The starting design was a 123-residue nanobody (VHH), modelled against a putative pterin-4-alpha-carbinolamine dehydratase from an Actinomycetes bacterium. All structures and binding effects were computed in silico, and none was measured. Residues are numbered sequentially along each chain, without an antibody numbering scheme.

Target sequence: MRPQLLTAIELPSQLALIPQWDSNGISISRNFHASSFPAVISWVVSIATESERVDHHPDLDIRWTTLHVILSSHDLGGLTQRDIDLAITIDLICR

Starting nanobody: QVQLVESGGGLVQAGGSLRLSCAASGRTGTILVMAWFRQAPGKEREFVAAVDDEGNTDYADSVKGRFTISRDNAKNTVFLQMNSLKPEDTAVYYCAAYVQVRVGGYYEIYIYWGQGTQVTVSS

Here is the predicted structure of the unmutated complex.
């Protein structure tokens, strides 16, 4: 199935599924704070595995025990269901 | 910058009705969507209803058939008609506005929130 940009009317309900993520309507982002640097790396490995499975990849920035994650559908210039779905999975990984 | 002010909350008996309103002011630009959310004590904030600038609507399953969202684009005001109220509808209700803003050569969507209005439904 081809991904499609979320329409404006879909944003409130979809972003409500990921309330801890920041959004500017084009991308979503969140900081995750781990107990240690190896814990961050473990999260990144798990995120990488899921990203390969669904063929959708976030930007990841690691600063010691903080992981900053950014999701967007760059080829379409905005947010799609793939961004929302992966954000939900990442919330579960980085618990 | 956009300011949102909710009104119309209060105490009502189960089965009753309330009408919420929310007015947006300031540099409103293009408000693509206005929405209502609610948060009960000890629970996460949840989506209730949304309406875009063309009149398309979206509702949470829990309120379909009982709540009606509408919008006056000229006044940048959104309304939520809440009928057949139940004790589980008790919450602080928040208005949100999804505003299209030009940033450089791009459009982004900024989300603004109101302060909330309490709705209490007694049994």
């Amino acid at each position: 199935m081809r991904p499609q940009l979320l329409t404006a009317i879909e944003l409130p309900s979809q972003l409500a599924l990921i309330p801890q993520w920041d959004s500017n309507g084009i991308s979503i982002s969140r900081n995750f704070h781990a107990s240690s640097f190896p814990a961050v790396i473990s999260w990144v490995v798990s995120i990488a595995t899921e990203s390969e499975r669904v063929d959708h990849h976030p930007d990841l920035d690691i600063r010691w025990t903080t992981l900053h994650v950014i999701l967007s559908s760059h080829d379409l210039g905005g947010l799609t269901q793939r961004d929302i779905d992966l954000a939900i999975t990442i919330d579960l990984i980085c618990r | 910058q956009v300011q949102l002010v909710e009104s119309g909350g209060g105490l009502v008996q189960a089965g009753g009705s309330l009408r919420l309103s929310c007015a947006a002011s300031g540099r409103t630009g293009t408000i693509l969507v206005m929405a209502w959310f609610r948060q009960a004590p000890g629970k996460e904030r949840e989506f209730v209803a949304a309406v875009d600038d063309e009149g398309n609507t979206d509702y949470a399953d829990s309120v379909k058939g009982r709540f009606t969202i509408s919008r006056d684009n000229a006044k940048n005001t959104v309304f939520l008609q809440m009928n057949s109220l139940k004790p589980e509808d008790t919450a602080v209700y928040y208005c949100a506005a999804y505003v299209q803003v030009r940033v450089g050569g791009y459009y982004e969507i900024y989300i603004y929130w109101g302060q909330g209005t309490q709705v209490t439904v007694s049994s």

The nanobody sat across a short helix and a nearby loop of the target. On the helix, target P12 was surrounded by binder V33, A35, F37, F47, A50 and Y98, drawn from all three CDRs and the framework. Binder L32 and V33 lay against target A8, while V33, D52 and D58 met target I9. Binder F47 also touched target S13, to which D58 made a hydrogen bond. CDR3 covered the target loop from N24 to I26 through E108 and I109. Each candidate was built on the best design so far, the current lead, and compared with it.

The first candidate carried Y98D, replacing a CDR3 tyrosine that rested on target L11 and P12. The modelled interface deteriorated sharply, and the starting design was retained. No reliable binding arrangement emerged. Aspartate probably lacked the reach and flat surface of the ring, and it brought a charge next to nonpolar side chains.

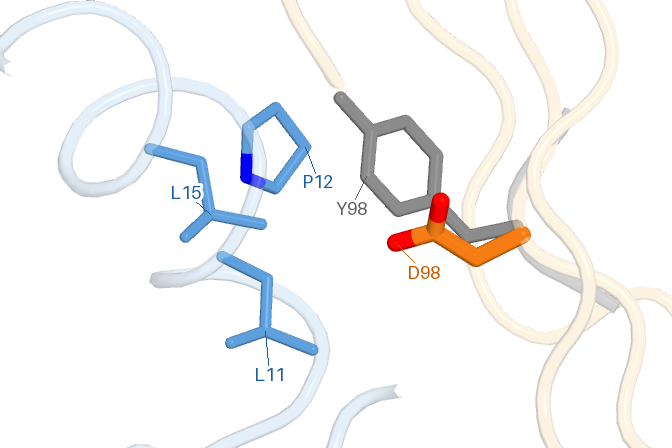
Y98D is overlaid on the earlier design's pose, with the old side chain in gray, the new one in orange and target L11, P12 and L15 in blue. Only one of the repeated predictions is pictured each time, with dashes for its possible hydrogen bonds; a bond that most other predictions lack is treated as absent in the text.

T30I altered a CDR1 threonine that had no persistent contact with the target. This candidate came out ahead in the prediction and became the current lead. The isoleucine made no lasting contact either, and binder Y98 lost its contact with target L11. The contacts did not explain the gain, although an indirect effect on the shape of CDR1 was possible.

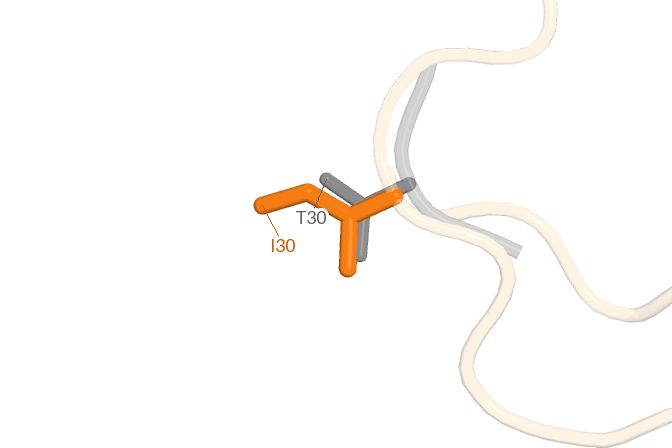
T30I is shown with no target residue close enough to be drawn.

In CDR2, D52Q replaced the aspartate lying against target I9. The modelled interaction became much weaker, and the substitution was dropped. The pose shifted, leaving the glutamine only grazing target A8 and I9. Losing the short, charged side chain may have unsettled the way CDR2 met the helix.

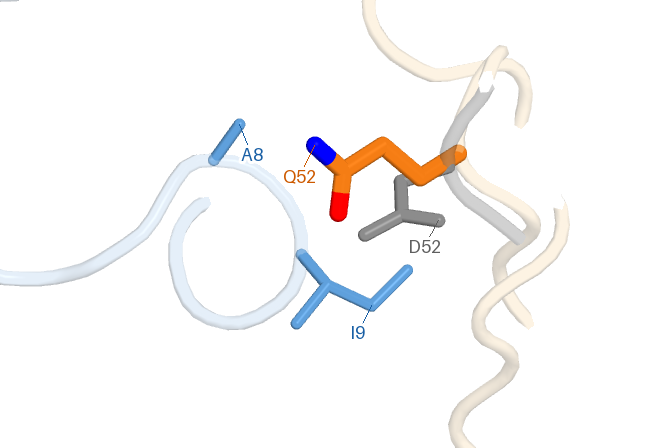
D52Q is shown beside target A8 and I9.

The neighbouring substitution V51T changed a valine that only brushed target I9. It came out behind in the prediction and was discarded. Threonine kept the same marginal contact. Since it resembles valine in shape but carries a hydroxyl in place of a methyl, the cost may have arisen in the nanobody's own nonpolar packing.

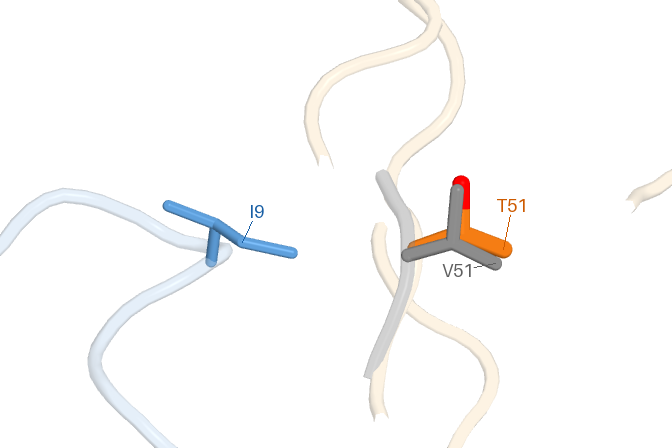
V51T is shown near target I9.

D52L put leucine in place of the aspartate next to target I9. The modelled interface deteriorated severely, so the current lead stood. The nanobody could no longer be placed with confidence. A hydrophobic side chain might seem a natural partner for isoleucine, but the aspartate apparently supplied something that leucine could not.

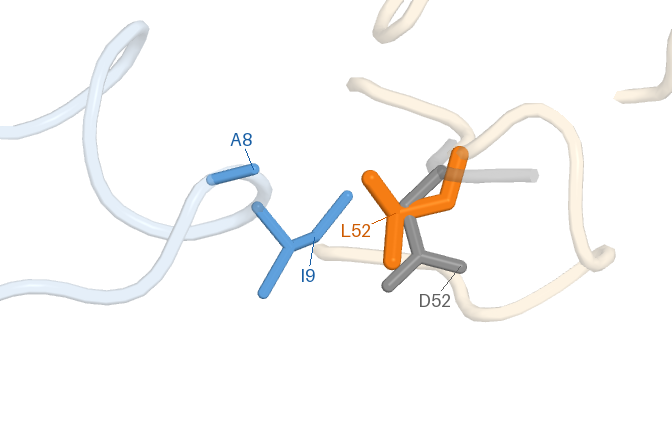
D52L is shown with target A8 and I9.

T57S removed a methyl group from a CDR2 threonine at the fringe of target I9. The modelled interaction got weaker, and threonine was kept. Serine still skimmed I9, but the hydrogen bond between binder E108 and target N24 disappeared. The branched threonine may have helped steady CDR2, with small adjustments felt across the interface.

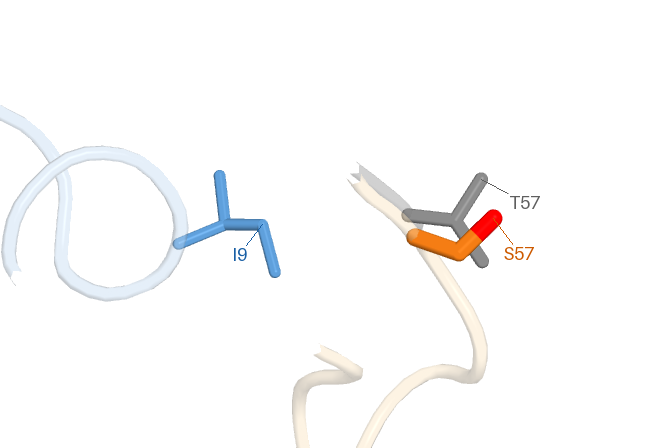
T57S is shown near target I9.

In CDR3, Y107R exchanged a tyrosine in glancing contact with target I26 for arginine. The candidate fell behind in the prediction and was set aside. Arginine approached I26 just as loosely, so the contacts offered no explanation.

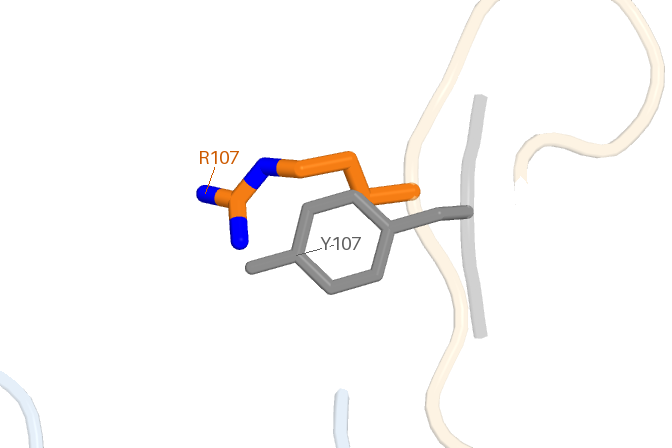
Y107R is shown without target residues, as none lies close enough to be drawn.

V51M introduced a longer, flexible side chain at the valine bordering target I9. The modelled interface deteriorated, and the current lead was unchanged. Methionine still only brushed I9, and the return of the contact between binder Y98 and target L11 brought no net benefit. Together with V51T, this suggested that the position suited a side chain both compact and nonpolar.

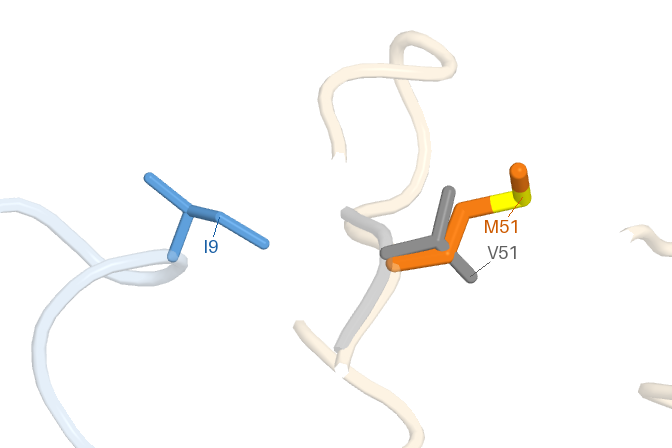
V51M is shown near target I9.

I109V shortened the CDR3 isoleucine that lay on target G25 and formed a backbone-to-backbone hydrogen bond with target N24. The result was a weaker modelled interaction, and it was not carried forward. Valine preserved both contacts. The extra carbon of isoleucine perhaps gave a closer fit or better support for CDR3, though the contacts themselves showed no difference.

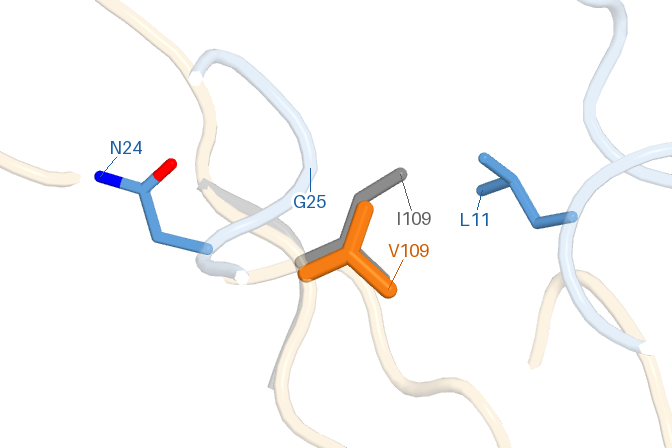
I109V is shown with target L11, N24 and G25.

A50Y placed an aromatic ring at the CDR2 alanine that touched target P12. It came out far behind in the prediction and was rejected. The complex had no dependable pose. The small alanine probably left room for the proline, and tyrosine would have competed for that space.

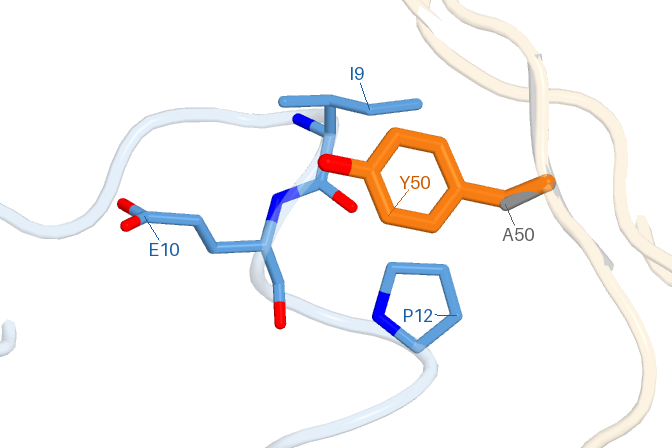
A50Y is overlaid on the earlier design's pose, with target I9, E10 and P12.

The next candidate combined Y107D and Y110R in CDR3, where Y107 grazed target I26 and Y110 had no consistent target contact. The modelled interface improved, and both substitutions joined T30I in the current lead. D107 remained marginal to I26, and R110 made no stable contact. A change in the loop's conformation or charge distribution may have helped, but neither substitution was tested alone, so neither could be given the credit.

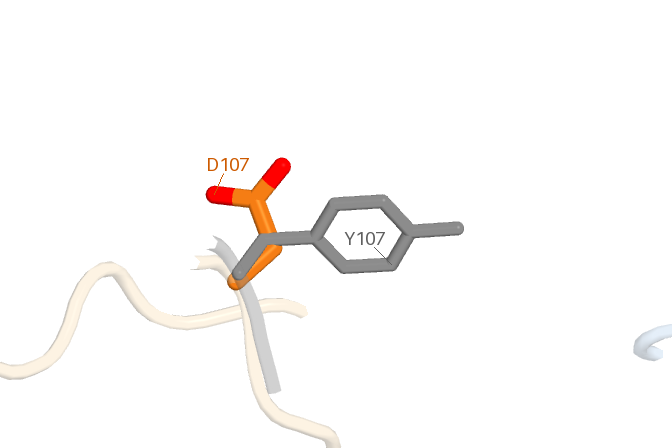
Y107D is shown with no target residue near enough to be drawn.

D52N converted the aspartate against target I9 into its neutral amide. The modelled interaction weakened greatly, and aspartate was retained. No trustworthy pose was obtained. Because asparagine is almost the same size, this result, alongside glutamine and leucine, pointed to the carboxylate itself. It may have organised the nearby loops, although no polar bond from it to the target was seen.

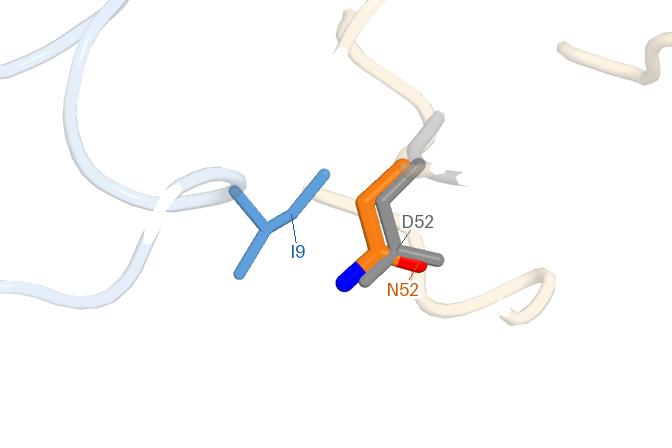
D52N is overlaid on the earlier design's pose beside target I9.

Y106R replaced another CDR3 tyrosine that only just reached target I26. The modelled interaction got stronger, and this candidate took over as the current lead. The arginine now lay properly against I26. Despite its charged tip, arginine has a long, flexible hydrocarbon stem, which could plausibly settle on the isoleucine more easily than a rigid ring.

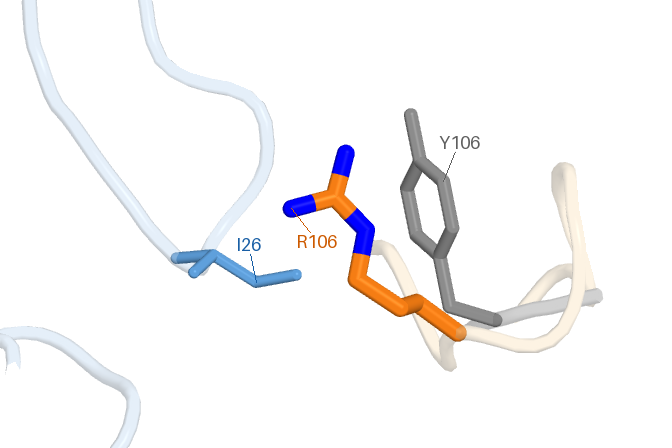
Y106R is shown with target I26.

D52V and I109Y were then made together, changing the aspartate on target I9 and the isoleucine that engaged target N24 and G25. The pair came out far behind in the prediction, and neither was kept. The nanobody's position became uncertain. Other substitutions at both sites had already been unfavourable, so the lost carboxylate, the bulkier ring at the target loop, or both could have been responsible.

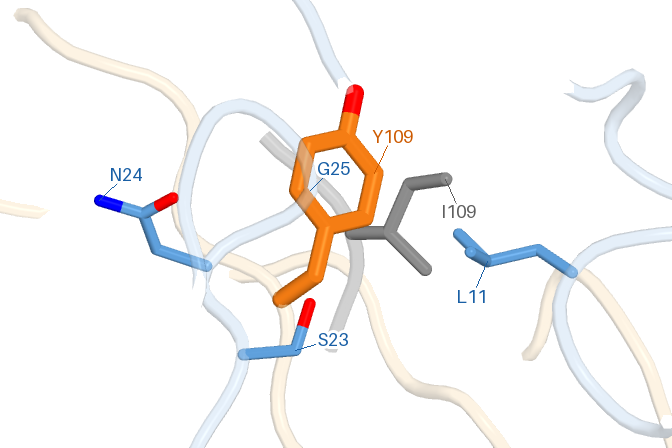
I109Y is shown with target L11, S23, N24 and G25.

A35R introduced arginine at the CDR1 alanine adjoining target P12. A large deterioration of the modelled interface followed, leaving the current lead in place. No convincing arrangement of the complex remained. A long, charged side chain was probably hard to accommodate in the close, nonpolar space around the proline.

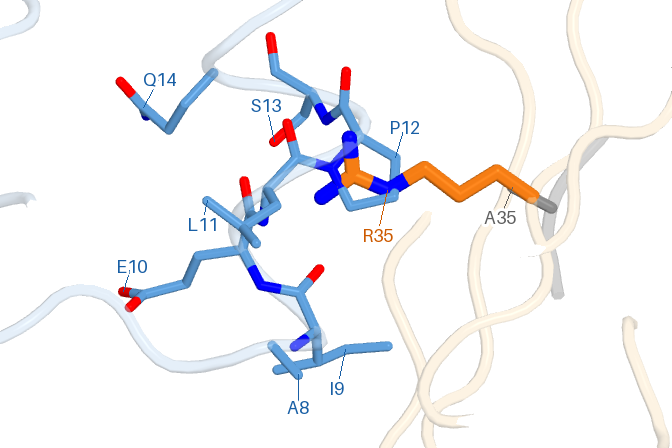
A35R is overlaid on the earlier design's pose, with target residues A8 through Q14.

Y98W enlarged the aromatic residue that, in the current lead, rested on target P12. The modelled interaction was far weaker, and tyrosine stayed. The candidate yielded no well-defined pose. With aspartate also unfavourable here, the site appeared to depend on the particular size and shape of tyrosine, and aromatic character alone was not enough.

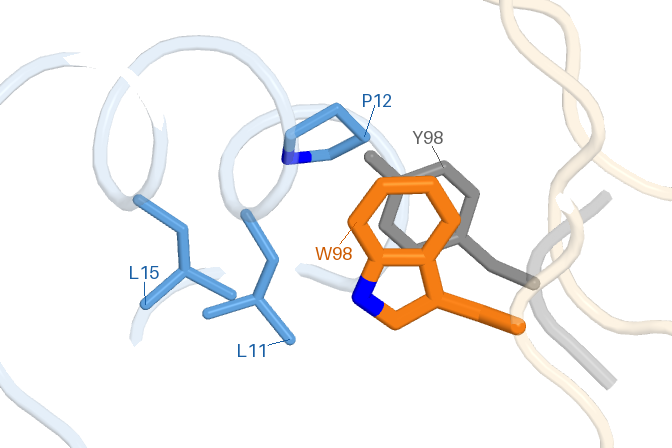
Y98W is shown with target L11, P12 and L15.

L32Y and R106H together changed the CDR1 leucine on target A8 and the CDR3 arginine on target I26. The modelled interface deteriorated markedly, and both were discarded. The binding geometry could not be established with confidence. Tyrosine may have crowded the helix, and histidine may have been too short to reach I26, but their effects could not be separated.

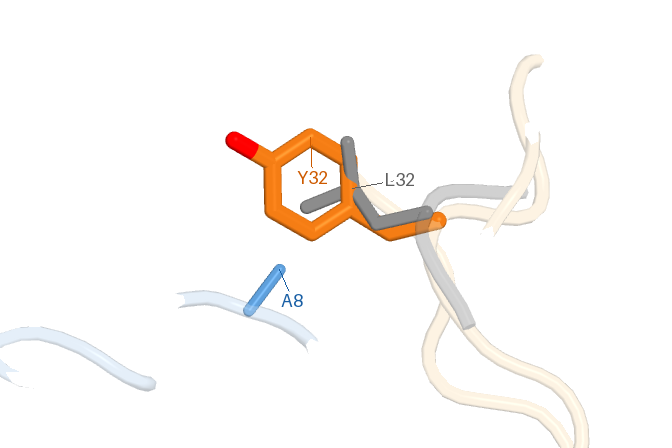
L32Y is shown beside target A8.

A50F substituted phenylalanine for the alanine next to target P12. In the prediction it finished far behind the current lead and was not adopted. As with tyrosine, there was no reliable pose. Phenylalanine lacks the hydroxyl, so bulk was a likelier cause than polarity.

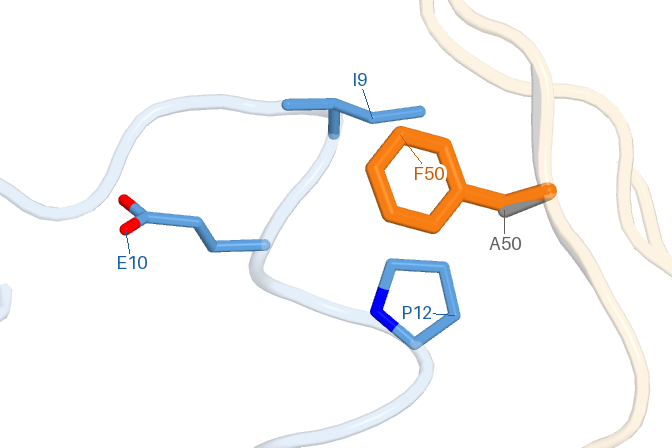
A50F is overlaid on the earlier design's pose, with target I9, E10 and P12.

A50I tested a branched aliphatic side chain at the same alanine on target P12. The modelled interaction again became much weaker, and alanine was kept. The nanobody found no settled position on the target. That isoleucine fared like the two aromatic residues suggested there was little spare room beside the proline.

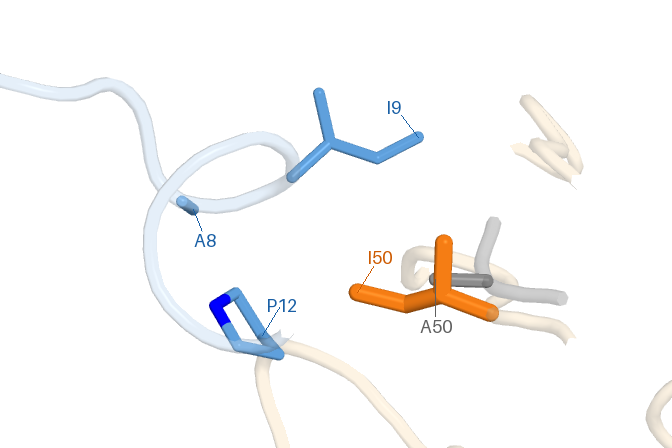
A50I is shown with target A8, I9 and P12.

The best design overall was therefore the Y106R candidate, which also carried T30I, Y107D and Y110R. It came out far ahead of the starting design in the prediction, and its interface was modelled with confidence.

Final nanobody: QVQLVESGGGLVQAGGSLRLSCAASGRTGIILVMAWFRQAPGKEREFVAAVDDEGNTDYADSVKGRFTISRDNAKNTVFLQMNSLKPEDTAVYYCAAYVQVRVGGRDEIRIYWGQGTQVTVSS

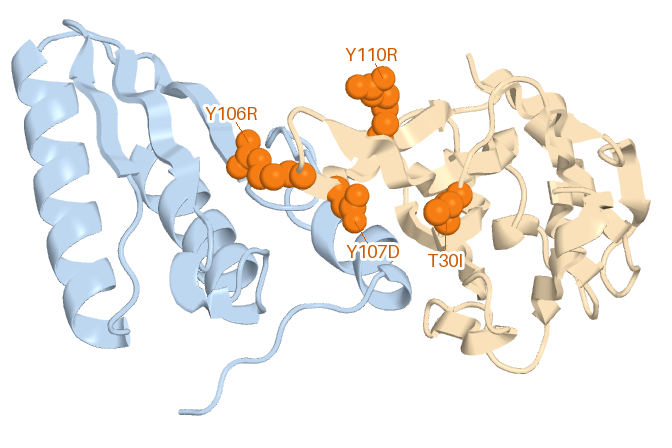
The whole final complex is shown with the target in pale blue, the binder in pale orange and the side chains that differ from the start as orange spheres.

On the target helix, the predictions favoured preserving the close fit around P12. This called for small side chains at binder A35 and A50 and tyrosine at position 98, with V33, F37 and F47 completing the nonpolar surround. Binder L32 and V33 covered target A8, V33 and D52 met target I9, and D58 hydrogen-bonded to target S13. Aspartate was strongly preferred at position 52, even beside a hydrophobic partner, while valine at 51 and threonine at 57 were preferred to the alternatives tried.

On the target loop, the predictions favoured isoleucine at binder position 109, with its backbone bond to target N24 and its contact with G25, and a long arginine at 106 against target I26. Binder E108 stayed in contact with N24. The modelled gains all came from changing residues that had little or no contact with the target, although several other peripheral substitutions were unfavourable. The changes to avoid, according to the predictions, were adding bulk around target P12, replacing binder Y98, and removing the carboxylate of binder D52.